Interviewer: The target is NADH-quinone oxidoreductase subunit E from Verrucomicrobiota.

Target sequence: MKETVEQRNGVNAGTTFPQDWEERVEKVIAQFPVSKRSACLPLLHLWQSTFGYISEEGVQWIAARLGLEPIHVWELVTFYPMLRQEPVGKVHFKVCRTLSCALGGAGELYEYLRGRCRMGQPDEHGVCRSSDGVYSMEWVECLASCGTPPVMMVHDEFYDRVTTEKAEKILEKWATER

Starting minibinder: MTFEEVMEELEEFNLTNPEQYRKAIEFIRSYMENNPYDESSPSSRYERRQFLEHYAYILEYELERLEQ

The predicted pose of the binder on its target:
Amino acid sequence: MKETVEQRNGVNAGTTFPQDWEERVEKVIAQFPVSKRSACLPLLHLWQSTFGYISEEGVQWIAARLGLEPIHVWELVTFYPMLRQEPVGKVHFKVCRTLSCALGGAGELYEYLRGRCRMGQPDEHGVCRSSDGVYSMEWVECLASCGTPPVMMVHDEFYDRVTTEKAEKILEKWATER
Amino acid sequence: MTFEEVMEELEEFNLTNPEQYRKAIEFIRSYMENNPYDESSPSSRYERRQFLEHYAYILEYELERLEQ
Repeated sequence: MKETVEQRNGVNAGTTFPQDWEERVEKVIAQFPVSKRSACLPLLHLWQSTFGYISEEGVQWIAARLGLEPIHVWELVTFYPMLRQEPVGKVHFKVCRTLSCALGGAGELYEYLRGRCRMGQPDEHGVCRSSDGVYSMEWVECLASCGTPPVMMVHDEFYDRVTTEKAEKILEKWATER
Repeated sequence: MTFEEVMEELEEFNLTNPEQYRKAIEFIRSYMENNPYDESSPSSRYERRQFLEHYAYILEYELERLEQ
């Protein structure tokens, strides 16, 4: 074994880790001296906060680091909705499609946003994205406020009664706050 | 205090003895008490609580074994 798989000048590189990556990983693992397996969820969060989502490489990396089978790491990723399996745009919409929202125009809102933000077809996980990486969107089943349809979230901010006029105001807000 | 700020603080806890584990667990529980979830709350708040409850559980698991 001679040269690393990383190339000179970064031409053929795997994941580019932050300079302090190993230090942060060691700090997390050190918190769990009884069982390294306990560090799995915290490391998944560290990975997501650093790289944006939980990739296959992330699962394999964490599994190898903790001596776990990748399937056990995937079980946590699939169980905790906060852990994302796909990258999302800088502006991410979650549009509610429960029956009350569907009757209140959620389908029209969804297609309006998809066209307006130039988002393509949904991927295998139901996320559509703009090619510039700015926008992404998915359907969700419940946002806990079906009395004021249609409803959606942009990241952590909840919006109700989202007409096309209101959607444009929301888009203007997020264009300046990105 | 934002969720991300909570996670940064948890990472910085120096968990060298049972007292430090108790402080970290109390830190998580205090955050959740100050950021309650109810039927009108966005689902993301529920998801963050679920995540933090698991985190507290694994800290409690470690603490119980350290005290044995």

Designer: All structures and binding outcomes here are computed predictions, untested by experiment.

Interviewer: What do L10Q and E62K do to the starting binder?

Designer: Predicted binding is greatly reduced. In the starting design, Leu10 in helix 1 makes a backbone hydrogen bond to target Gln31. Glu62 in helix 3 rests against target Phe32 and Val34 and hydrogen bonds to the backbone of Val34 and Ser35. The variant has no reliable pose. Lysine cannot accept hydrogen bonds as glutamate does, which may matter, but either substitution could be responsible.

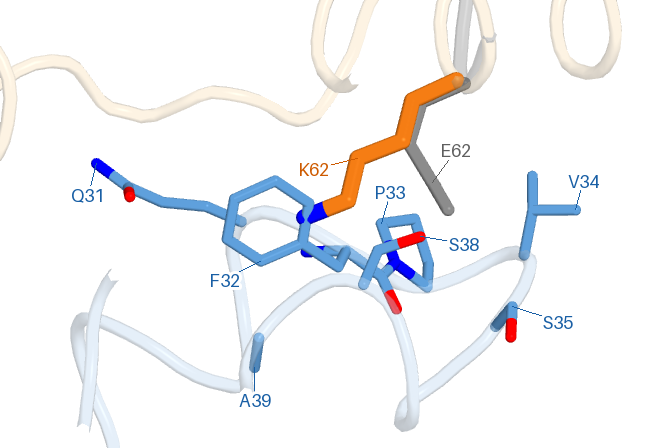
E62K laid onto the earlier pose near target Phe32, Val34 and Ser35, with the old side chain gray, the new one orange and target residues blue. Dashes in these pictures mark polar contacts in a single prediction; the text goes by what most predictions agree on, which may be fewer bonds.

Interviewer: How about S44G with F51L?

Designer: That design ranks far lower and cannot be placed with confidence. The binder's loop residue Ser44 has no stable target contact, whereas Phe51 in helix 3 lies against target Leu41, His45 and Met82. Leucine may be too short to span that patch, though glycine could also loosen the loop.

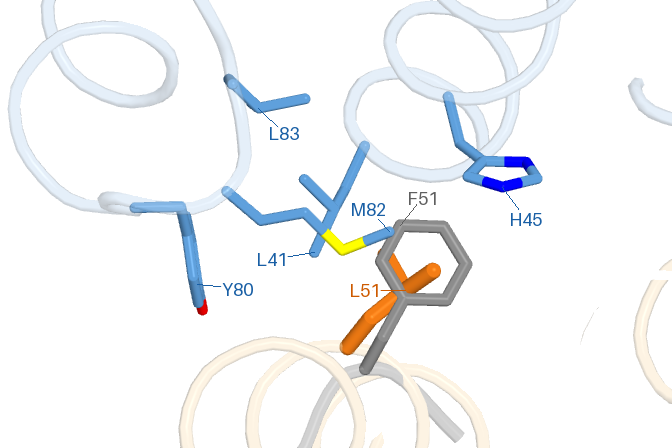
F51L beside target Leu41, His45 and Met82.

Interviewer: And E39P with F51Y?

Designer: Predicted binding is reduced. Binder loop position 39 makes no lasting contact either way. Tyr51 keeps phenylalanine's partners and adds a hydrogen bond to the backbone of target Leu41. However, binder Tyr55 loses its hydrogen bond to target Gln31, and binder Ile58 leaves target Pro42. Accommodating the hydroxyl may disturb the packing further along helix 3.

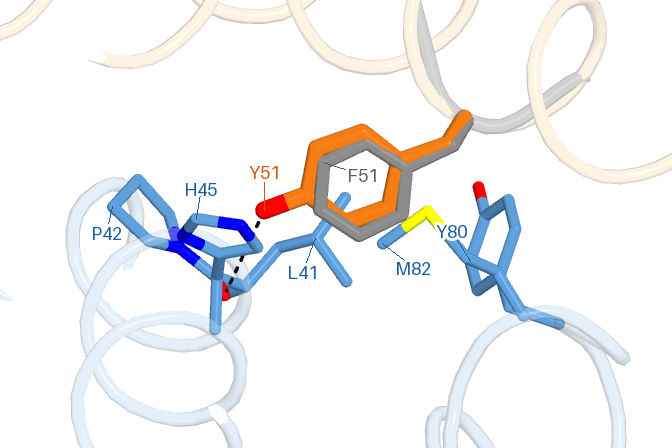
F51Y near target Leu41, Pro42 and His45, with the old binder laid onto the new pose.

Interviewer: What happens with L10Y and P42N?

Designer: The design ranks lower. Binder loop position 42 has no steady contact before or after. Tyr10 only grazes target Gln31 and Phe32, without leucine's backbone hydrogen bond. Binder Glu11 also loses its backbone bond to Gln31 and its salt bridge to target Arg24, and binder Glu12 its bridge to target Lys27. The bulky ring plausibly displaces this end of helix 1.

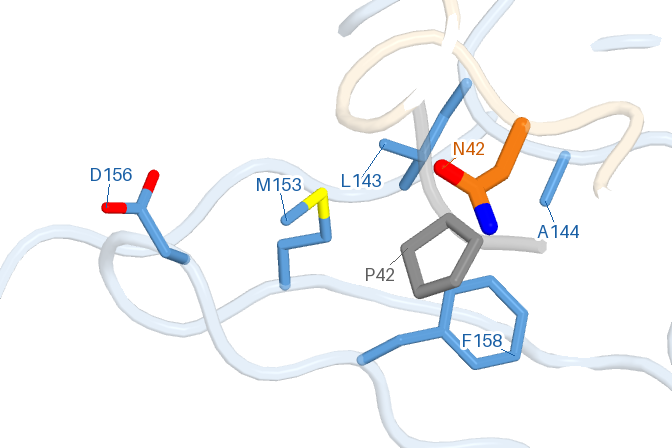
P42N with target Leu143, Ala144, Met153 and Asp156.

Interviewer: Where does L10P with E47H rank?

Designer: Far lower, with no dependable pose. In the incumbent, still the starting design, Leu10 bonds through its backbone to target Gln31, and Glu47 in helix 3 touches target Pro81 and Met82. Proline tends to break helices, making it a reasonable suspect, but histidine's effect cannot be separated out.

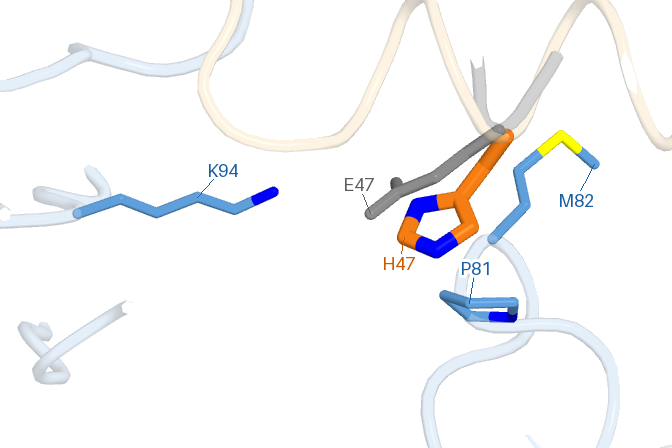
E47H laid onto the earlier pose beside target Pro81, Met82 and Lys94.

Interviewer: What about F13L and E62V?

Designer: Predicted binding is sharply reduced, and the binder's placement becomes uncertain. Its loop residue Phe13 makes a backbone hydrogen bond to target Gln31, which leucine could in principle keep. Valine at 62, however, has no side-chain oxygen to bond with the backbone of target Val34 and Ser35, so it seems the likelier cause.

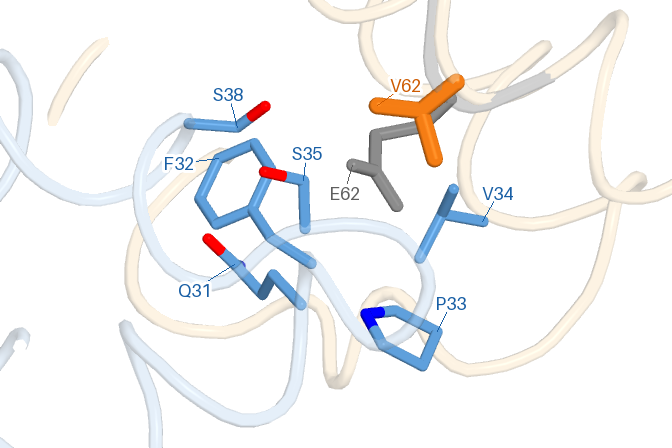
E62V laid onto the earlier pose near target Phe32, Val34 and Ser35.

Interviewer: How do S41K and F51A fare?

Designer: They rank far below the incumbent, with no trustworthy pose. Binder Ser41, in a loop, only brushes target Leu143 and Ala144. Alanine at 51 removes the ring that covers target Leu41, His45 and Met82, probably leaving a gap, although the lysine may contribute.

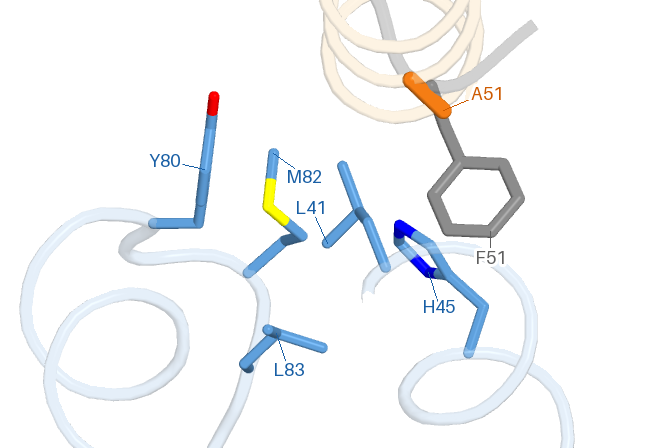
F51A beside target Leu41, His45 and Met82.

Interviewer: And E11M with I58V?

Designer: Predicted binding is improved, and this becomes the incumbent. Position 11 in helix 1 gives up its salt bridge to target Arg24 and backbone bond to Gln31, and methionine instead settles against target Val28 and Leu46. Binder Glu8 takes over the Arg24 bridge, while binder Glu4 gains a hydrogen bond to target His45. In helix 3, Val58 keeps target Phe32 and Ser38 but drops Pro42. Covering a hydrophobic patch while keeping the arginine paired may explain the gain, though neither substitution appears alone.

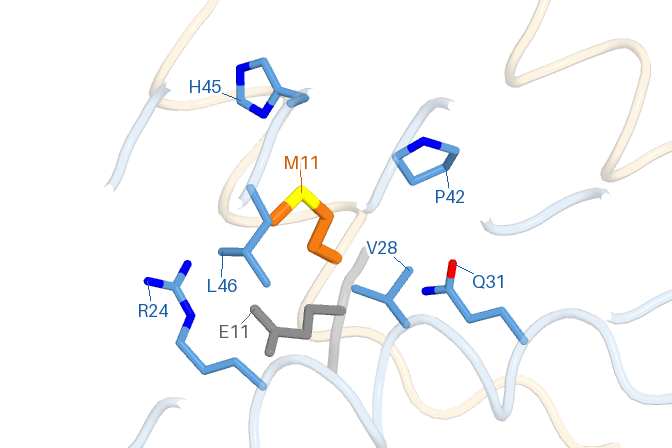
E11M among target Arg24, Val28, Gln31 and Leu46.

Interviewer: On that background, what do M7R and V58I do?

Designer: The design ranks much lower and lacks a reliable pose. The incumbent's Met7, in helix 1, leans on target His45, and its Val58 on target Phe32 and Ser38. Since the starting design accommodates isoleucine at 58, suspicion falls on arginine, which would bring a charge into a packed site.

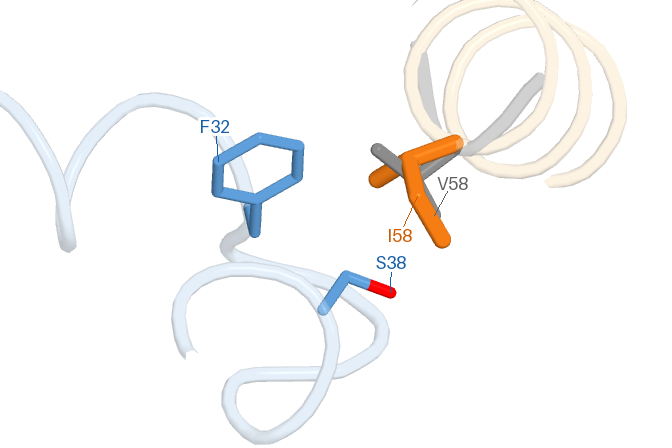
V58I laid onto the earlier pose beside target Phe32 and Ser38.

Interviewer: What comes of E39R with Q50L?

Designer: Predicted binding is essentially unchanged, so the incumbent stays. Leu50 in helix 3 meets target Tyr80 just as glutamine does. Binder position 39, previously without a steady partner, now skims target Ala144, and binder Arg48 gains a salt bridge to target Asp156, with no net benefit.

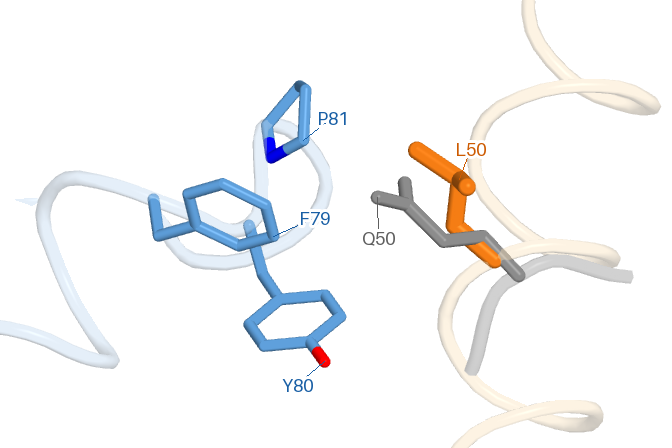
Q50L near target Phe79, Tyr80 and Pro81.

Interviewer: How about V6A and R48Q?

Designer: This design ranks higher, and both substitutions carry forward. Position 6 in helix 1 has no persistent target contact with either residue. In helix 3, Arg48 lightly touches target Met82 and Asp156, while Gln48 brushes only Met82. These contacts don't explain the improvement.

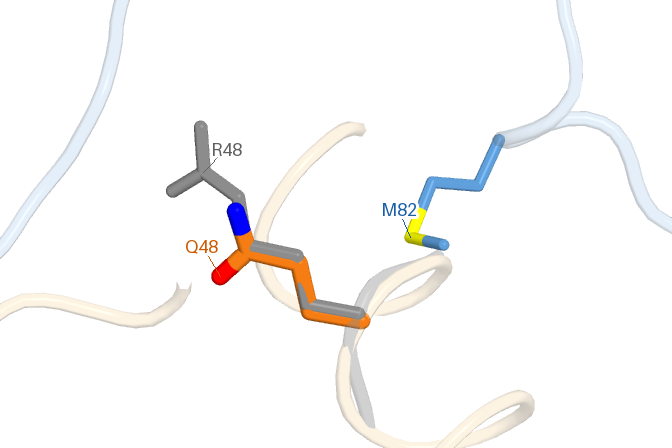
R48Q beside target Met82, with the old binder laid onto the new pose.

Interviewer: And T2I with E4T?

Designer: It ranks about level with the incumbent and is not kept. Near the binder's N terminus, Ile2 reaches target Glu157, where threonine has no steady contact. Thr4 in helix 1 loses glutamate's hydrogen bond to target His45 and just grazes Asp156. The effects may cancel, or both may be small.

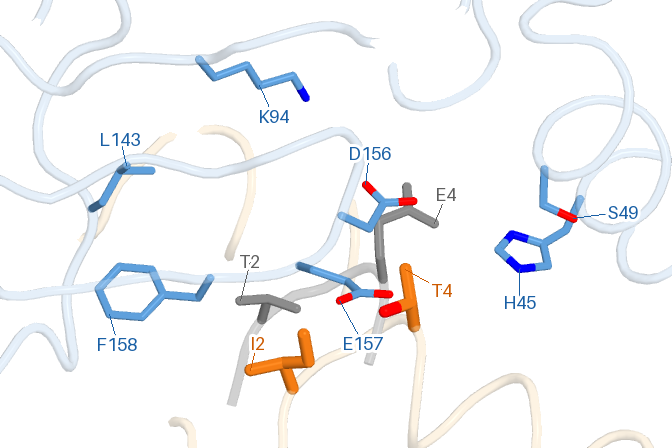
E4T and T2I with target His45, Asp156 and Glu157.

Interviewer: What do L10I and L15M do?

Designer: They leave predicted binding about unchanged, and neither is retained. Binder Ile10 preserves the backbone hydrogen bond to target Gln31, and Met15, in the following loop, lies against that glutamine as leucine does. Both sites appear to tolerate a similar hydrophobic residue.

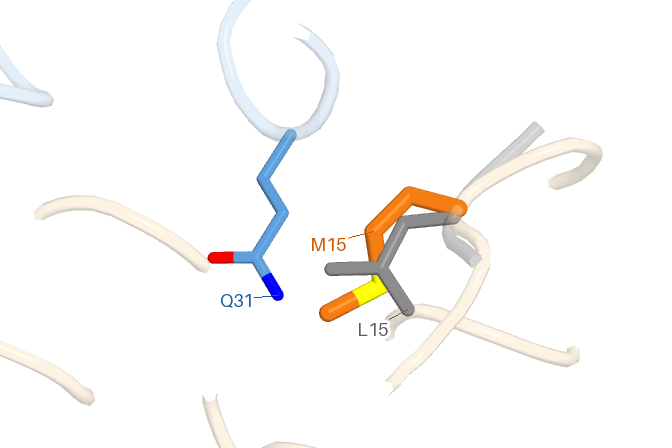
L15M beside target Gln31, with the old binder laid onto the new pose.

Interviewer: What happens with F51I and E62D?

Designer: Predicted binding is greatly reduced, leaving no convincing pose. Branched isoleucine may fit poorly where the binder's Phe51 meets target Leu41, His45 and Met82. Aspartate keeps Glu62's charge but is a carbon shorter, perhaps too short to reach the backbone of target Val34 and Ser35.

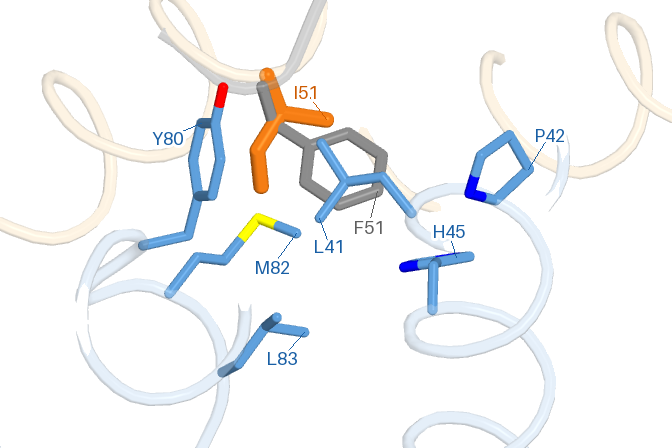
F51I laid onto the earlier pose near target Leu41, His45 and Met82.

Interviewer: And E47Q with E62D?

Designer: That also ranks far lower. The pose shifts, and binder Gln47 keeps target Pro81 but loses Met82. Asp62 still touches target Val34, but loses Phe32 and the hydrogen bonds to the target backbone. Binder Leu59 also leaves Phe32. Although every substitution at 62 comes paired with another, together they suggest that glutamate's reach matters as well as its charge.

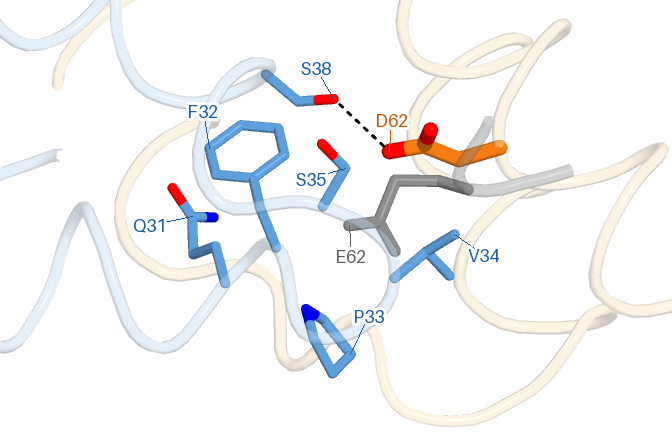
E62D near target Phe32, Val34 and Ser35.

Interviewer: How do N35I and F51M fare?

Designer: Predicted binding is improved, giving a new incumbent. Binder loop position 35 has no stable contact before or after. Met51 retains target Leu41, His45 and Met82 and adds Tyr80. Binder Phe3 now meets target His45, and binder Tyr37 rests on target Asp156 and hydrogen bonds to Glu157. Long, flexible methionine may fill this site in a way leucine, isoleucine and alanine cannot, but Ile35 could also help by repositioning the loop.

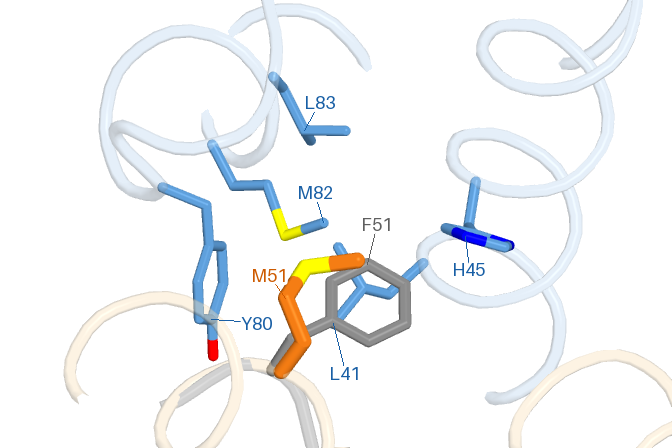
F51M among target Leu41, His45, Tyr80 and Met82, with the old binder laid onto the new pose.

Interviewer: Which design is best overall?

Designer: This one, carrying V6A, E11M, N35I, R48Q, F51M and I58V. It ranks far higher than the start, with a confidently predicted interface.

Final sequence: MTFEEAMEELMEFNLTNPEQYRKAIEFIRSYMENIPYDESSPSSRYEQRQMLEHYAYVLEYELERLEQ

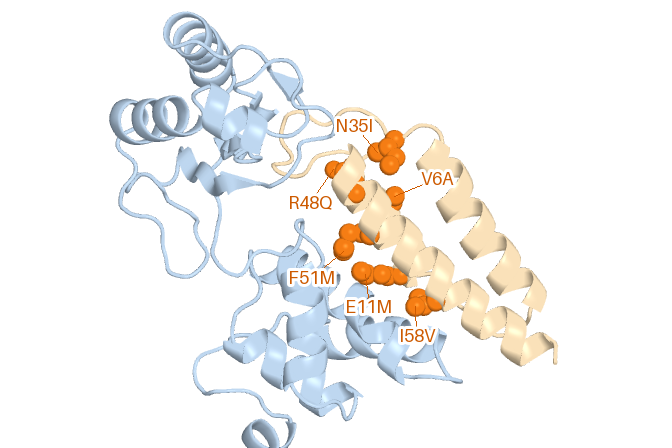
The whole final complex, with the target pale blue, the binder pale orange and side chains that differ from the start as orange spheres.

Interviewer: So what does this target want from a binder?

Designer: Along helix 3, the predictions favor glutamate at 62, reaching the backbone of target Val34 and Ser35, and methionine or phenylalanine at 51, covering target Leu41, His45 and Met82. Between them, binder His54 hydrogen bonds to target Tyr80, while hydrophobic Val58 and Leu59 cover target Phe32.

In helix 1, they favor methionines at 7 and 11 against target His45, Val28 and Leu46, glutamates at 8 and 12 for target Arg24 and Lys27, and leucine or isoleucine at 10, preserving the backbone bond to target Gln31. In the final model, binder Tyr37 and Arg45 add polar contacts with target Glu157 and Asp156.

Because the substitutions come in pairs, individual preferences remain inferences. The predictions argue against replacing Glu62, even with aspartate, against small, branched aliphatic or hydroxyl-bearing residues at 51, against arginine at 7, and against proline, tyrosine or glutamine at 10.